Q: The target is a Cro/C1-type helix-turn-helix DNA-binding protein from Paenibacillus.

Target sequence: MFVKERSRFGIFIDCHGIKQEKIREISKVSRETISRVCKNRDYMPAGKTMKALVAATRMLTGKQVKSDDFWM

Starting nanobody, numbered sequentially along the chain: DVQLVESGGGLVQPGGSLRLSCAASGFTISTYNTGWFRQAPGKEREFIGAIFPRFDLKWYAISERGRFTISRDNSKNTLYLQMNSLRPEDTAVYYCAAAGPSRGYEIGPKYFDYWGQGTLVTVSS

The predicted pose of the binder on its target:
Amino acid sequence: MFVKERSRFGIFIDCHGIKQEKIREISKVSRETISRVCKNRDYMPAGKTMKALVAATRMLTGKQVKSDDFWM
Amino acid sequence: DVQLVESGGGLVQPGGSLRLSCAASGFTISTYNTGWFRQAPGKEREFIGAIFPRFDLKWYAISERGRFTISRDNSKNTLYLQMNSLRPEDTAVYYCAAAGPSRGYEIGPKYFDYWGQGTLVTVSS
Repeated sequence: MFVKERSRFGIFIDCHGIKQEKIREISKVSRETISRVCKNRDYMPAGKTMKALVAATRMLTGKQVKSDDFWM
Repeated sequence: DVQLVESGGGLVQPGGSLRLSCAASGFTISTYNTGWFRQAPGKEREFIGAIFPRFDLKWYAISERGRFTISRDNSKNTLYLQMNSLRPEDTAVYYCAAAGPSRGYEIGPKYFDYWGQGTLVTVSS
């Protein structure tokens, strides 16, 4: 865990023990974008990126997350 | 009126265990983000961890993984912090804190609206 604030998405995957590489494999979102999403609380990815990340986290956790759980 | 009252602090030997309680009133603990912070003399208030009712998530910021566990008893409207394998550097005033359900899951003291008075934990031989 880093010294700076973590994003809501970052907190969620940390709570579930999910590695960023697993999110990348499922979502096909770049490593750089996933890192930015996890570290930068204020970063708003594009809508299609949000959908891909939500779908990956639903698959990995079985929880009915929505984009506004992470952004807004 | 929202109140949080910590208890269970005291003097404990290194290697010992202590369970802190936080009795909540004026709100239902299961619907609020609730968590624990500590503040050692001369230091910033440090986030220990929280329970977020959305998806019932527990998050721990403190690096002493496995030593501290946050739990709650909804029937008693009480939050707990179990501390094991205590060390002198755990000496601090421990605070419980709460944020209303509109907050999403956030970390850091600025995201918590209500605070207890604190309970002192001293770890010394």

A: All the structures and binding outcomes here are computed predictions, and none has been measured.

Q: Would replacing the binder's tyrosine 105 with tryptophan be a gain or a loss for binding?

A: A large predicted gain. In CDR3, Tyr105 rests against the target's helical residues Arg8, Ile11, Phe12 and Phe70. Tryptophan keeps these, reaches target Asp69 and hydrogen-bonds to the Arg8 backbone, so the larger ring probably fills the site better. Elsewhere, new hydrogen bonds join binder Trp59 to target Asp14 and the binder's Phe55 backbone to target Lys63. This mutant becomes the reference, the best design so far, on which the next is built and judged.

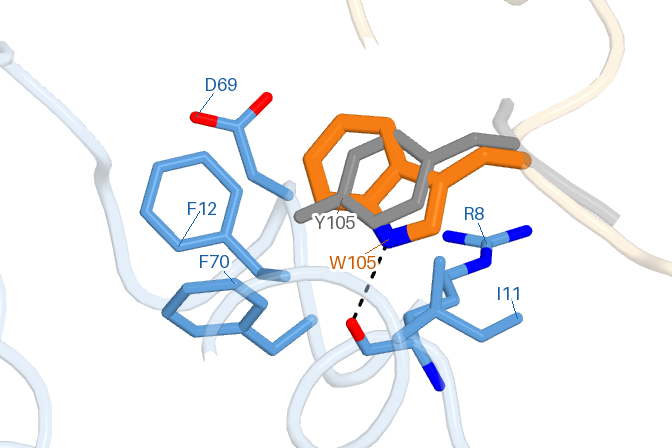
Tyrosine 105 to tryptophan, with the old side chain gray, the new one orange, and target Arg8, Ile11, Phe12, Asp69 and Phe70 blue. Only one of the repeated predictions is pictured each time, with dashes for its possible hydrogen bonds; the text follows the consensus of the predictions, so the two can differ.

Q: Is binding gained or reduced with glutamate 106 to tyrosine?

A: Reduced, in the prediction, so the reference stands. Glu106 in CDR3 forms salt bridges with target Arg8 and Arg41. Tyrosine touches both and hydrogen-bonds to Arg8, but that apparently cannot make up for the missing negative charge.

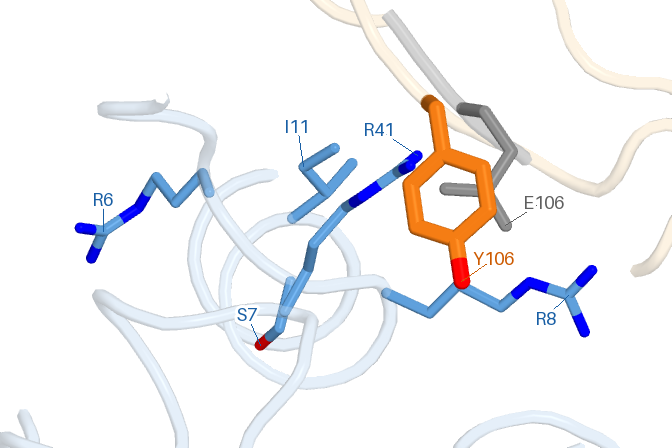
Glutamate 106 to tyrosine, with target Arg8, Ile11 and Arg41.

Q: Is the phenylalanine 55 to aspartate mutant likely to gain or lose affinity?

A: It is predicted to lose a great deal. Phe55 in CDR2 lies against target Phe12 and the loop residues Lys63, Gln64 and Val65. With aspartate, the binder cannot be placed reliably. A small charged group probably suits this largely nonpolar patch poorly.

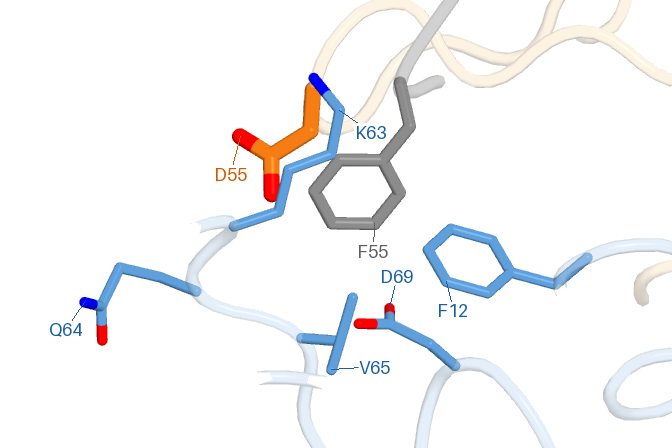
Phenylalanine 55 to aspartate, with target Phe12, Lys63, Gln64 and Val65.

Q: What would you expect leucine 57 to methionine to do to binding?

A: I would expect it to strengthen binding. Leu57 in CDR2 touches Phe12 and Cys15 on a target helix. Methionine keeps both and adds target His16, plausibly because its longer, flexible chain reaches farther while staying hydrophobic. The reference now carries Met57 and Trp105.

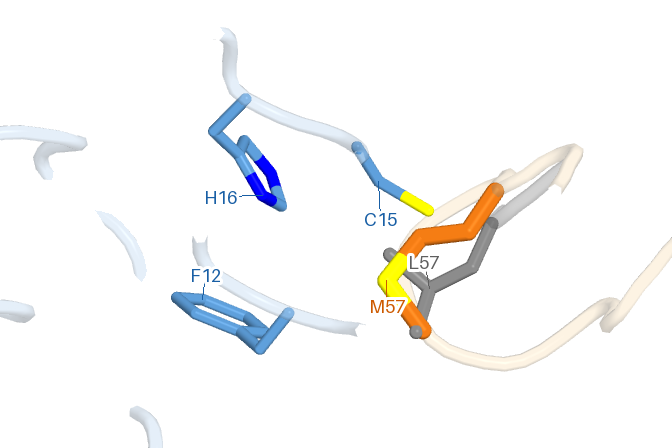
Leucine 57 to methionine, with target Phe12, Cys15 and His16.

Q: Does the phenylalanine 52 to methionine mutant bind better or less well than the reference?

A: Far less well, as modelled. Phe52 in CDR2 only grazes target Ile11, yet methionine leaves no dependable model of the complex. So slight a contact does not explain the loss; the ring may help shape the binding loops.

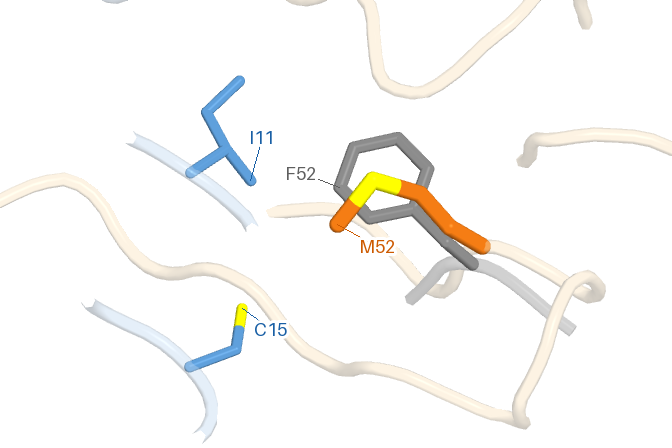
Phenylalanine 52 to methionine, with target Ile11 and Cys15.

Q: Take tryptophan 105 back to tyrosine: better binder, worse or equivalent?

A: A far worse predicted binder. Tyrosine hydrogen-bonds to the target backbone at Arg8 and Asp69 and keeps most of the packing, except against Asp69. The broader ring seems to matter more than those bonds, and it is preferred with either leucine or methionine at binder position 57.

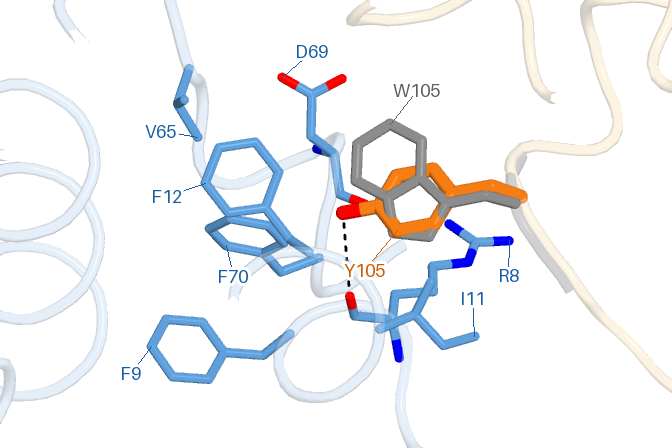
Tryptophan 105 to tyrosine, with target Arg8, Ile11, Phe12, Asp69 and Phe70.

Q: Would phenylalanine 55 to histidine be a gain or a loss?

A: A large computed loss. Histidine keeps the backbone hydrogen bond to target Lys63 and still touches Val65, but leaves Phe12 and Gln64. Binder Arg103 and Trp105 also lose their hydrogen bonds with target Arg8. A smaller, more polar ring seems a poor substitute here.

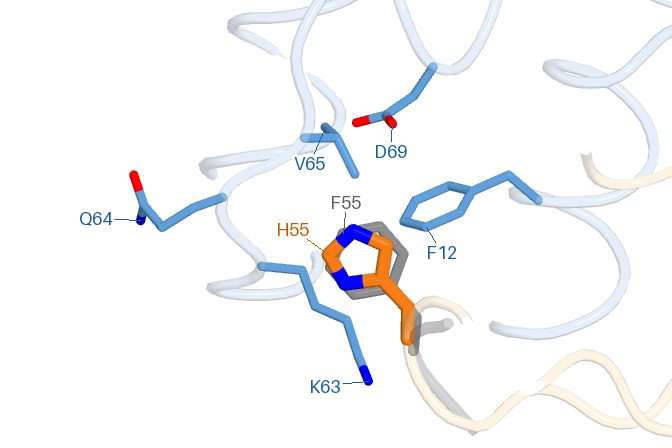
Phenylalanine 55 to histidine, with target Phe12, Lys63, Gln64 and Val65.

Q: Is binding gained or reduced with tryptophan 105 to methionine?

A: Predicted binding is sharply reduced. Methionine still meets target Arg8 and Phe70, but gives up Ile11, Phe12, Asp69 and the bond to the Arg8 backbone. A thin chain probably cannot cover the surface that the flat ring does.

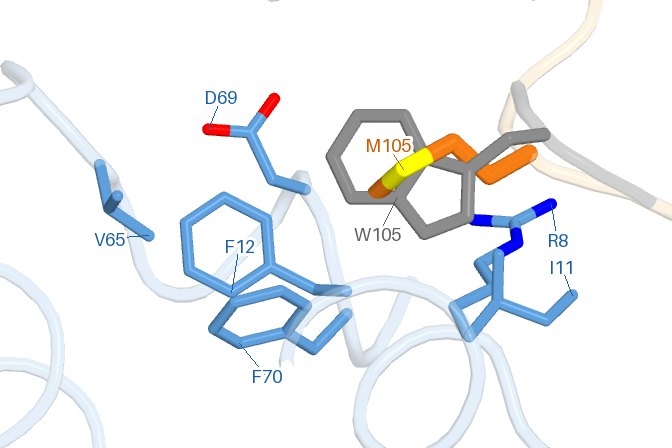
Tryptophan 105 to methionine, with target Arg8, Ile11, Phe12 and Phe70.

Q: Is tryptophan 105 to leucine likely to gain or lose affinity?

A: It is expected to lose heavily. Leucine holds on to target Arg8, Ile11 and Phe12, but misses Asp69 and Phe70, and its side chain cannot hydrogen-bond. Hydrophobic character alone appears insufficient.

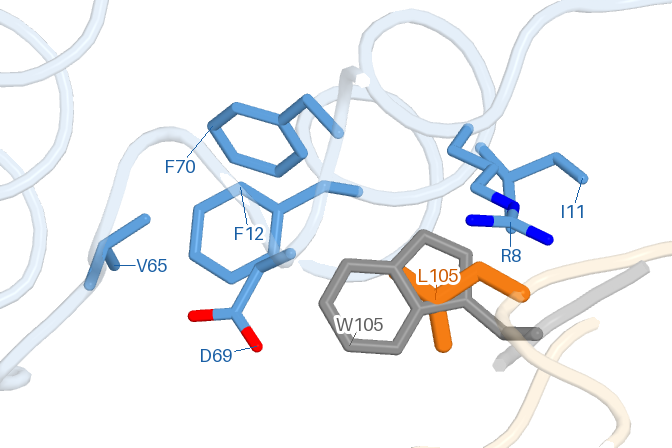
Tryptophan 105 to leucine, with target Arg8, Ile11, Phe12, Asp69 and Phe70.

Q: With Met57 now present, what would you expect from glutamate 106 to tyrosine?

A: Much weaker predicted binding. The salt bridges to target Arg8 and Arg41 disappear, tyrosine only leans on Arg8, and the binder shifts on the target. This again suggests that these arginines need an acidic partner at this position.

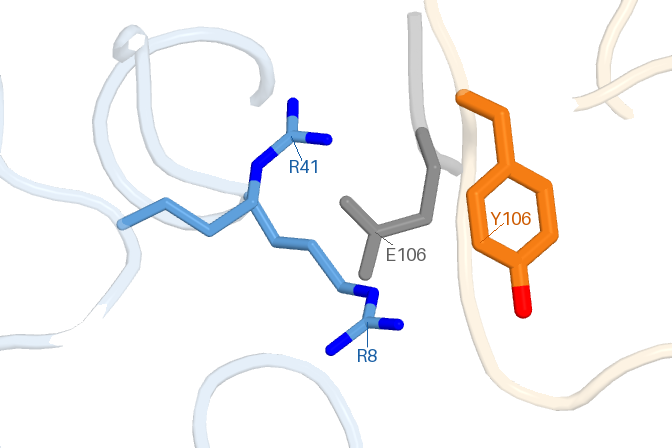
Glutamate 106 to tyrosine, with target Arg8 and Arg41.

Q: Does the arginine 54 to tryptophan mutant bind better or less well than the reference?

A: Far less well, by prediction. Arg54 in CDR2 forms a salt bridge with Asp69 on a target helix, and with tryptophan no trustworthy bound arrangement emerges. Losing the charge may be responsible, perhaps along with the added bulk.

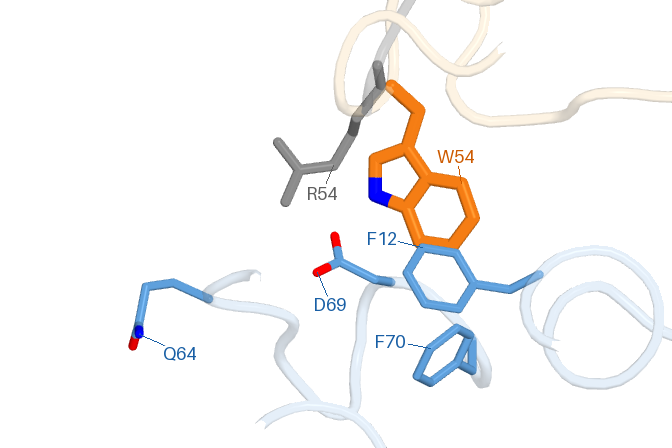
Arginine 54 to tryptophan, with target Phe12, Gln64, Asp69 and Phe70.

Q: And arginine 54 to isoleucine: better, worse or equivalent?

A: Far worse, as computed. The bridge to target Asp69 goes, and isoleucine finds no lasting contact in its place. Since a smaller neutral residue also fares badly, the missing charge is a likelier cause than bulk.

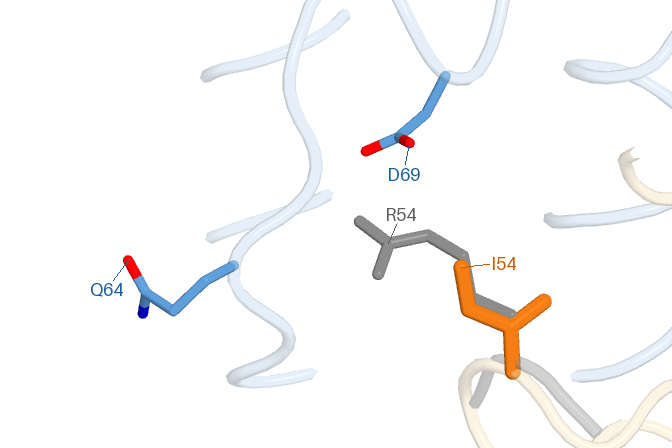
Arginine 54 to isoleucine, with target Gln64 and Asp69.

Q: Would phenylalanine 55 to threonine be a gain or a loss?

A: A large predicted loss, with the binder's placement left uncertain. Threonine is probably too short and polar to span target Phe12 and the Lys63 to Val65 loop as phenylalanine does, which agrees with the aspartate and histidine replacements.

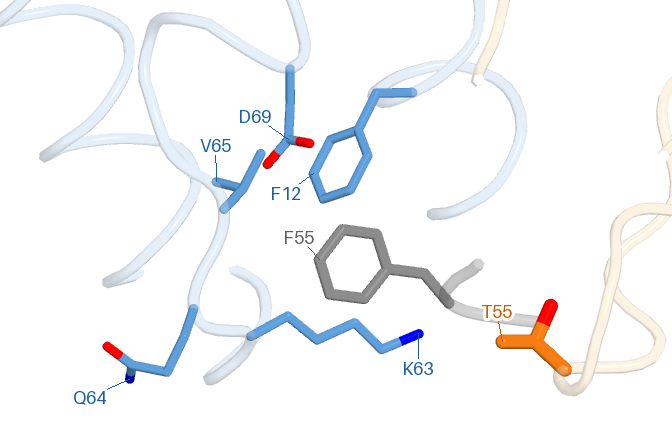
Phenylalanine 55 to threonine, laid onto the earlier design's pose, with target Phe12, Lys63, Gln64 and Val65.

Q: Is binding gained or reduced with isoleucine 107 to histidine?

A: Gained, according to the prediction. Ile107 in CDR3 touches target Ile11, whereas histidine lies against the target loop at Glu5 and Arg6 and hydrogen-bonds to the Arg6 backbone. A polar ring plausibly suits that loop. Binder Arg54 adds packing against target Asp69, while binder Trp105 loses its bond to the target's Arg8 backbone, which suggests that bond is dispensable. His107 joins Met57 and Trp105 in the reference.

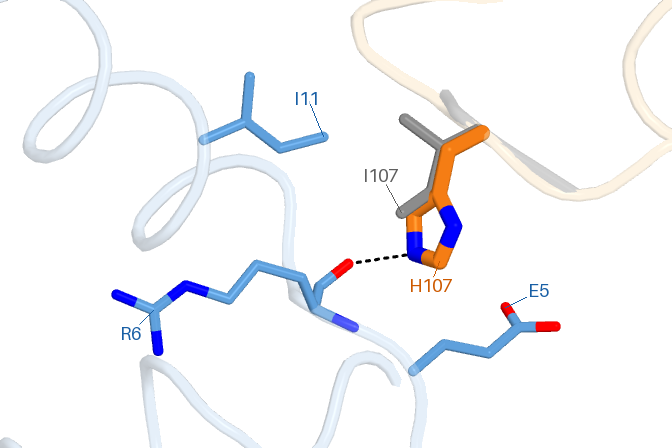
Isoleucine 107 to histidine, with target Glu5, Arg6 and Ile11.

Q: Is tryptophan 105 to proline likely to gain or lose affinity?

A: A steep loss is predicted, and no reliable complex emerges. Proline removes the ring covering target Arg8, Ile11, Phe12, Asp69 and Phe70, and its constrained backbone may also distort CDR3.

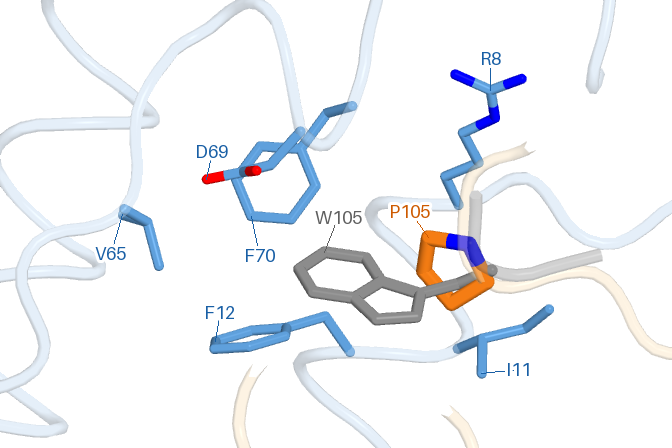
Tryptophan 105 to proline, with target Arg8, Ile11, Phe12, Asp69 and Phe70.

Q: What would you expect arginine 54 to glutamate to do?

A: I would expect it to weaken binding greatly. Arginine both lies against target Asp69 and pairs with its charge, whereas glutamate would presumably repel it. The modelled complex is too uncertain to show new contacts.

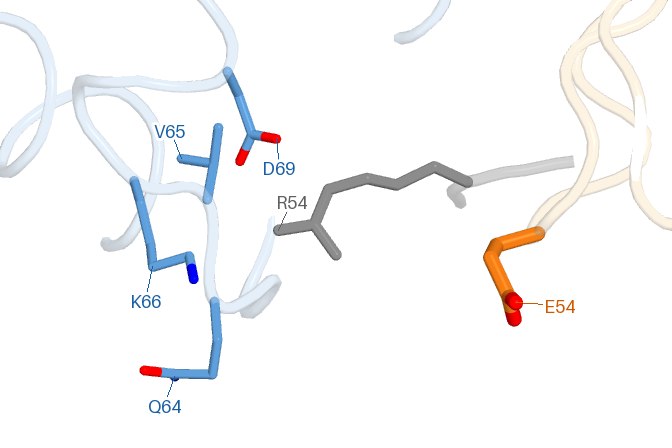
Arginine 54 to glutamate, laid onto the earlier design's pose, with target Gln64, Lys66 and Asp69.

Q: Does the histidine 107 to aspartate mutant bind better or less well than the reference?

A: Far less well, in the model. Aspartate forms a salt bridge with target Arg41 but abandons Glu5 and Arg6. Hydrogen bonds from binder Trp59 to target Asp14 and from the binder's Arg103 backbone to target Arg8 also vanish. The new bridge apparently does not repay those losses, so His107 stays.

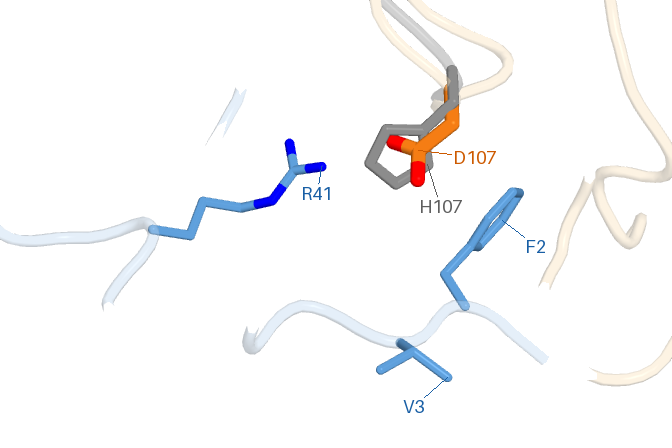
Histidine 107 to aspartate, with the old binder laid onto the new pose, and target Phe2, Val3 and Arg41.

Q: Which design comes out best overall?

A: The one combining tyrosine 105 to tryptophan, leucine 57 to methionine and isoleucine 107 to histidine. It is predicted to bind far better than the start, and its interface is modelled with confidence.

Its sequence: DVQLVESGGGLVQPGGSLRLSCAASGFTISTYNTGWFRQAPGKEREFIGAIFPRFDMKWYAISERGRFTISRDNSKNTLYLQMNSLRPEDTAVYYCAAAGPSRGWEHGPKYFDYWGQGTLVTVSS

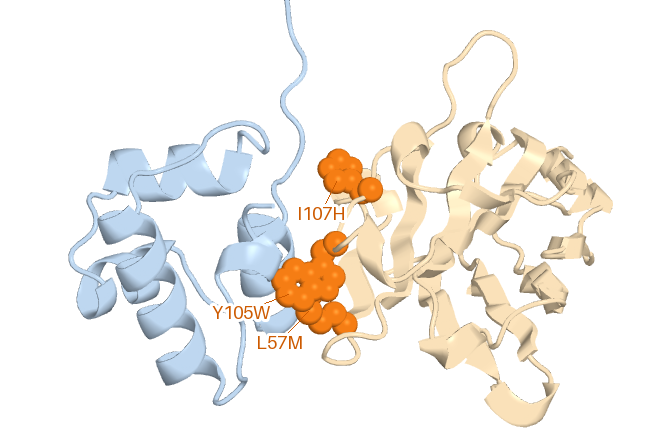
The whole final complex, target pale blue and binder pale orange, with side chains that differ from the start as orange spheres.

Q: What does this target want from a binder?

A: The predictions favor broad hydrophobic cover of the target's Ile11, Phe12, Cys15, Val65 and Phe70. The binder supplies it with tryptophan at 105, phenylalanine at 55 and methionine at 57. Around that patch they favor matched charges: binder Arg54 for target Asp69, and binder Glu106 for target Arg8 and Arg41. Histidine at 107 suits the target loop at Glu5 and Arg6, and binder Phe52 is worth keeping despite its faint contact. Binder Trp59, Tyr111 and the Arg103 backbone also meet the target, though no mutant tests them.

The predictions argue against smaller side chains at 105, smaller polar ones at 55, neutral or acidic ones at 54, methionine at 52, tyrosine at 106 and aspartate at 107. A new hydrogen bond or salt bridge has to be weighed against the contacts given up to make it.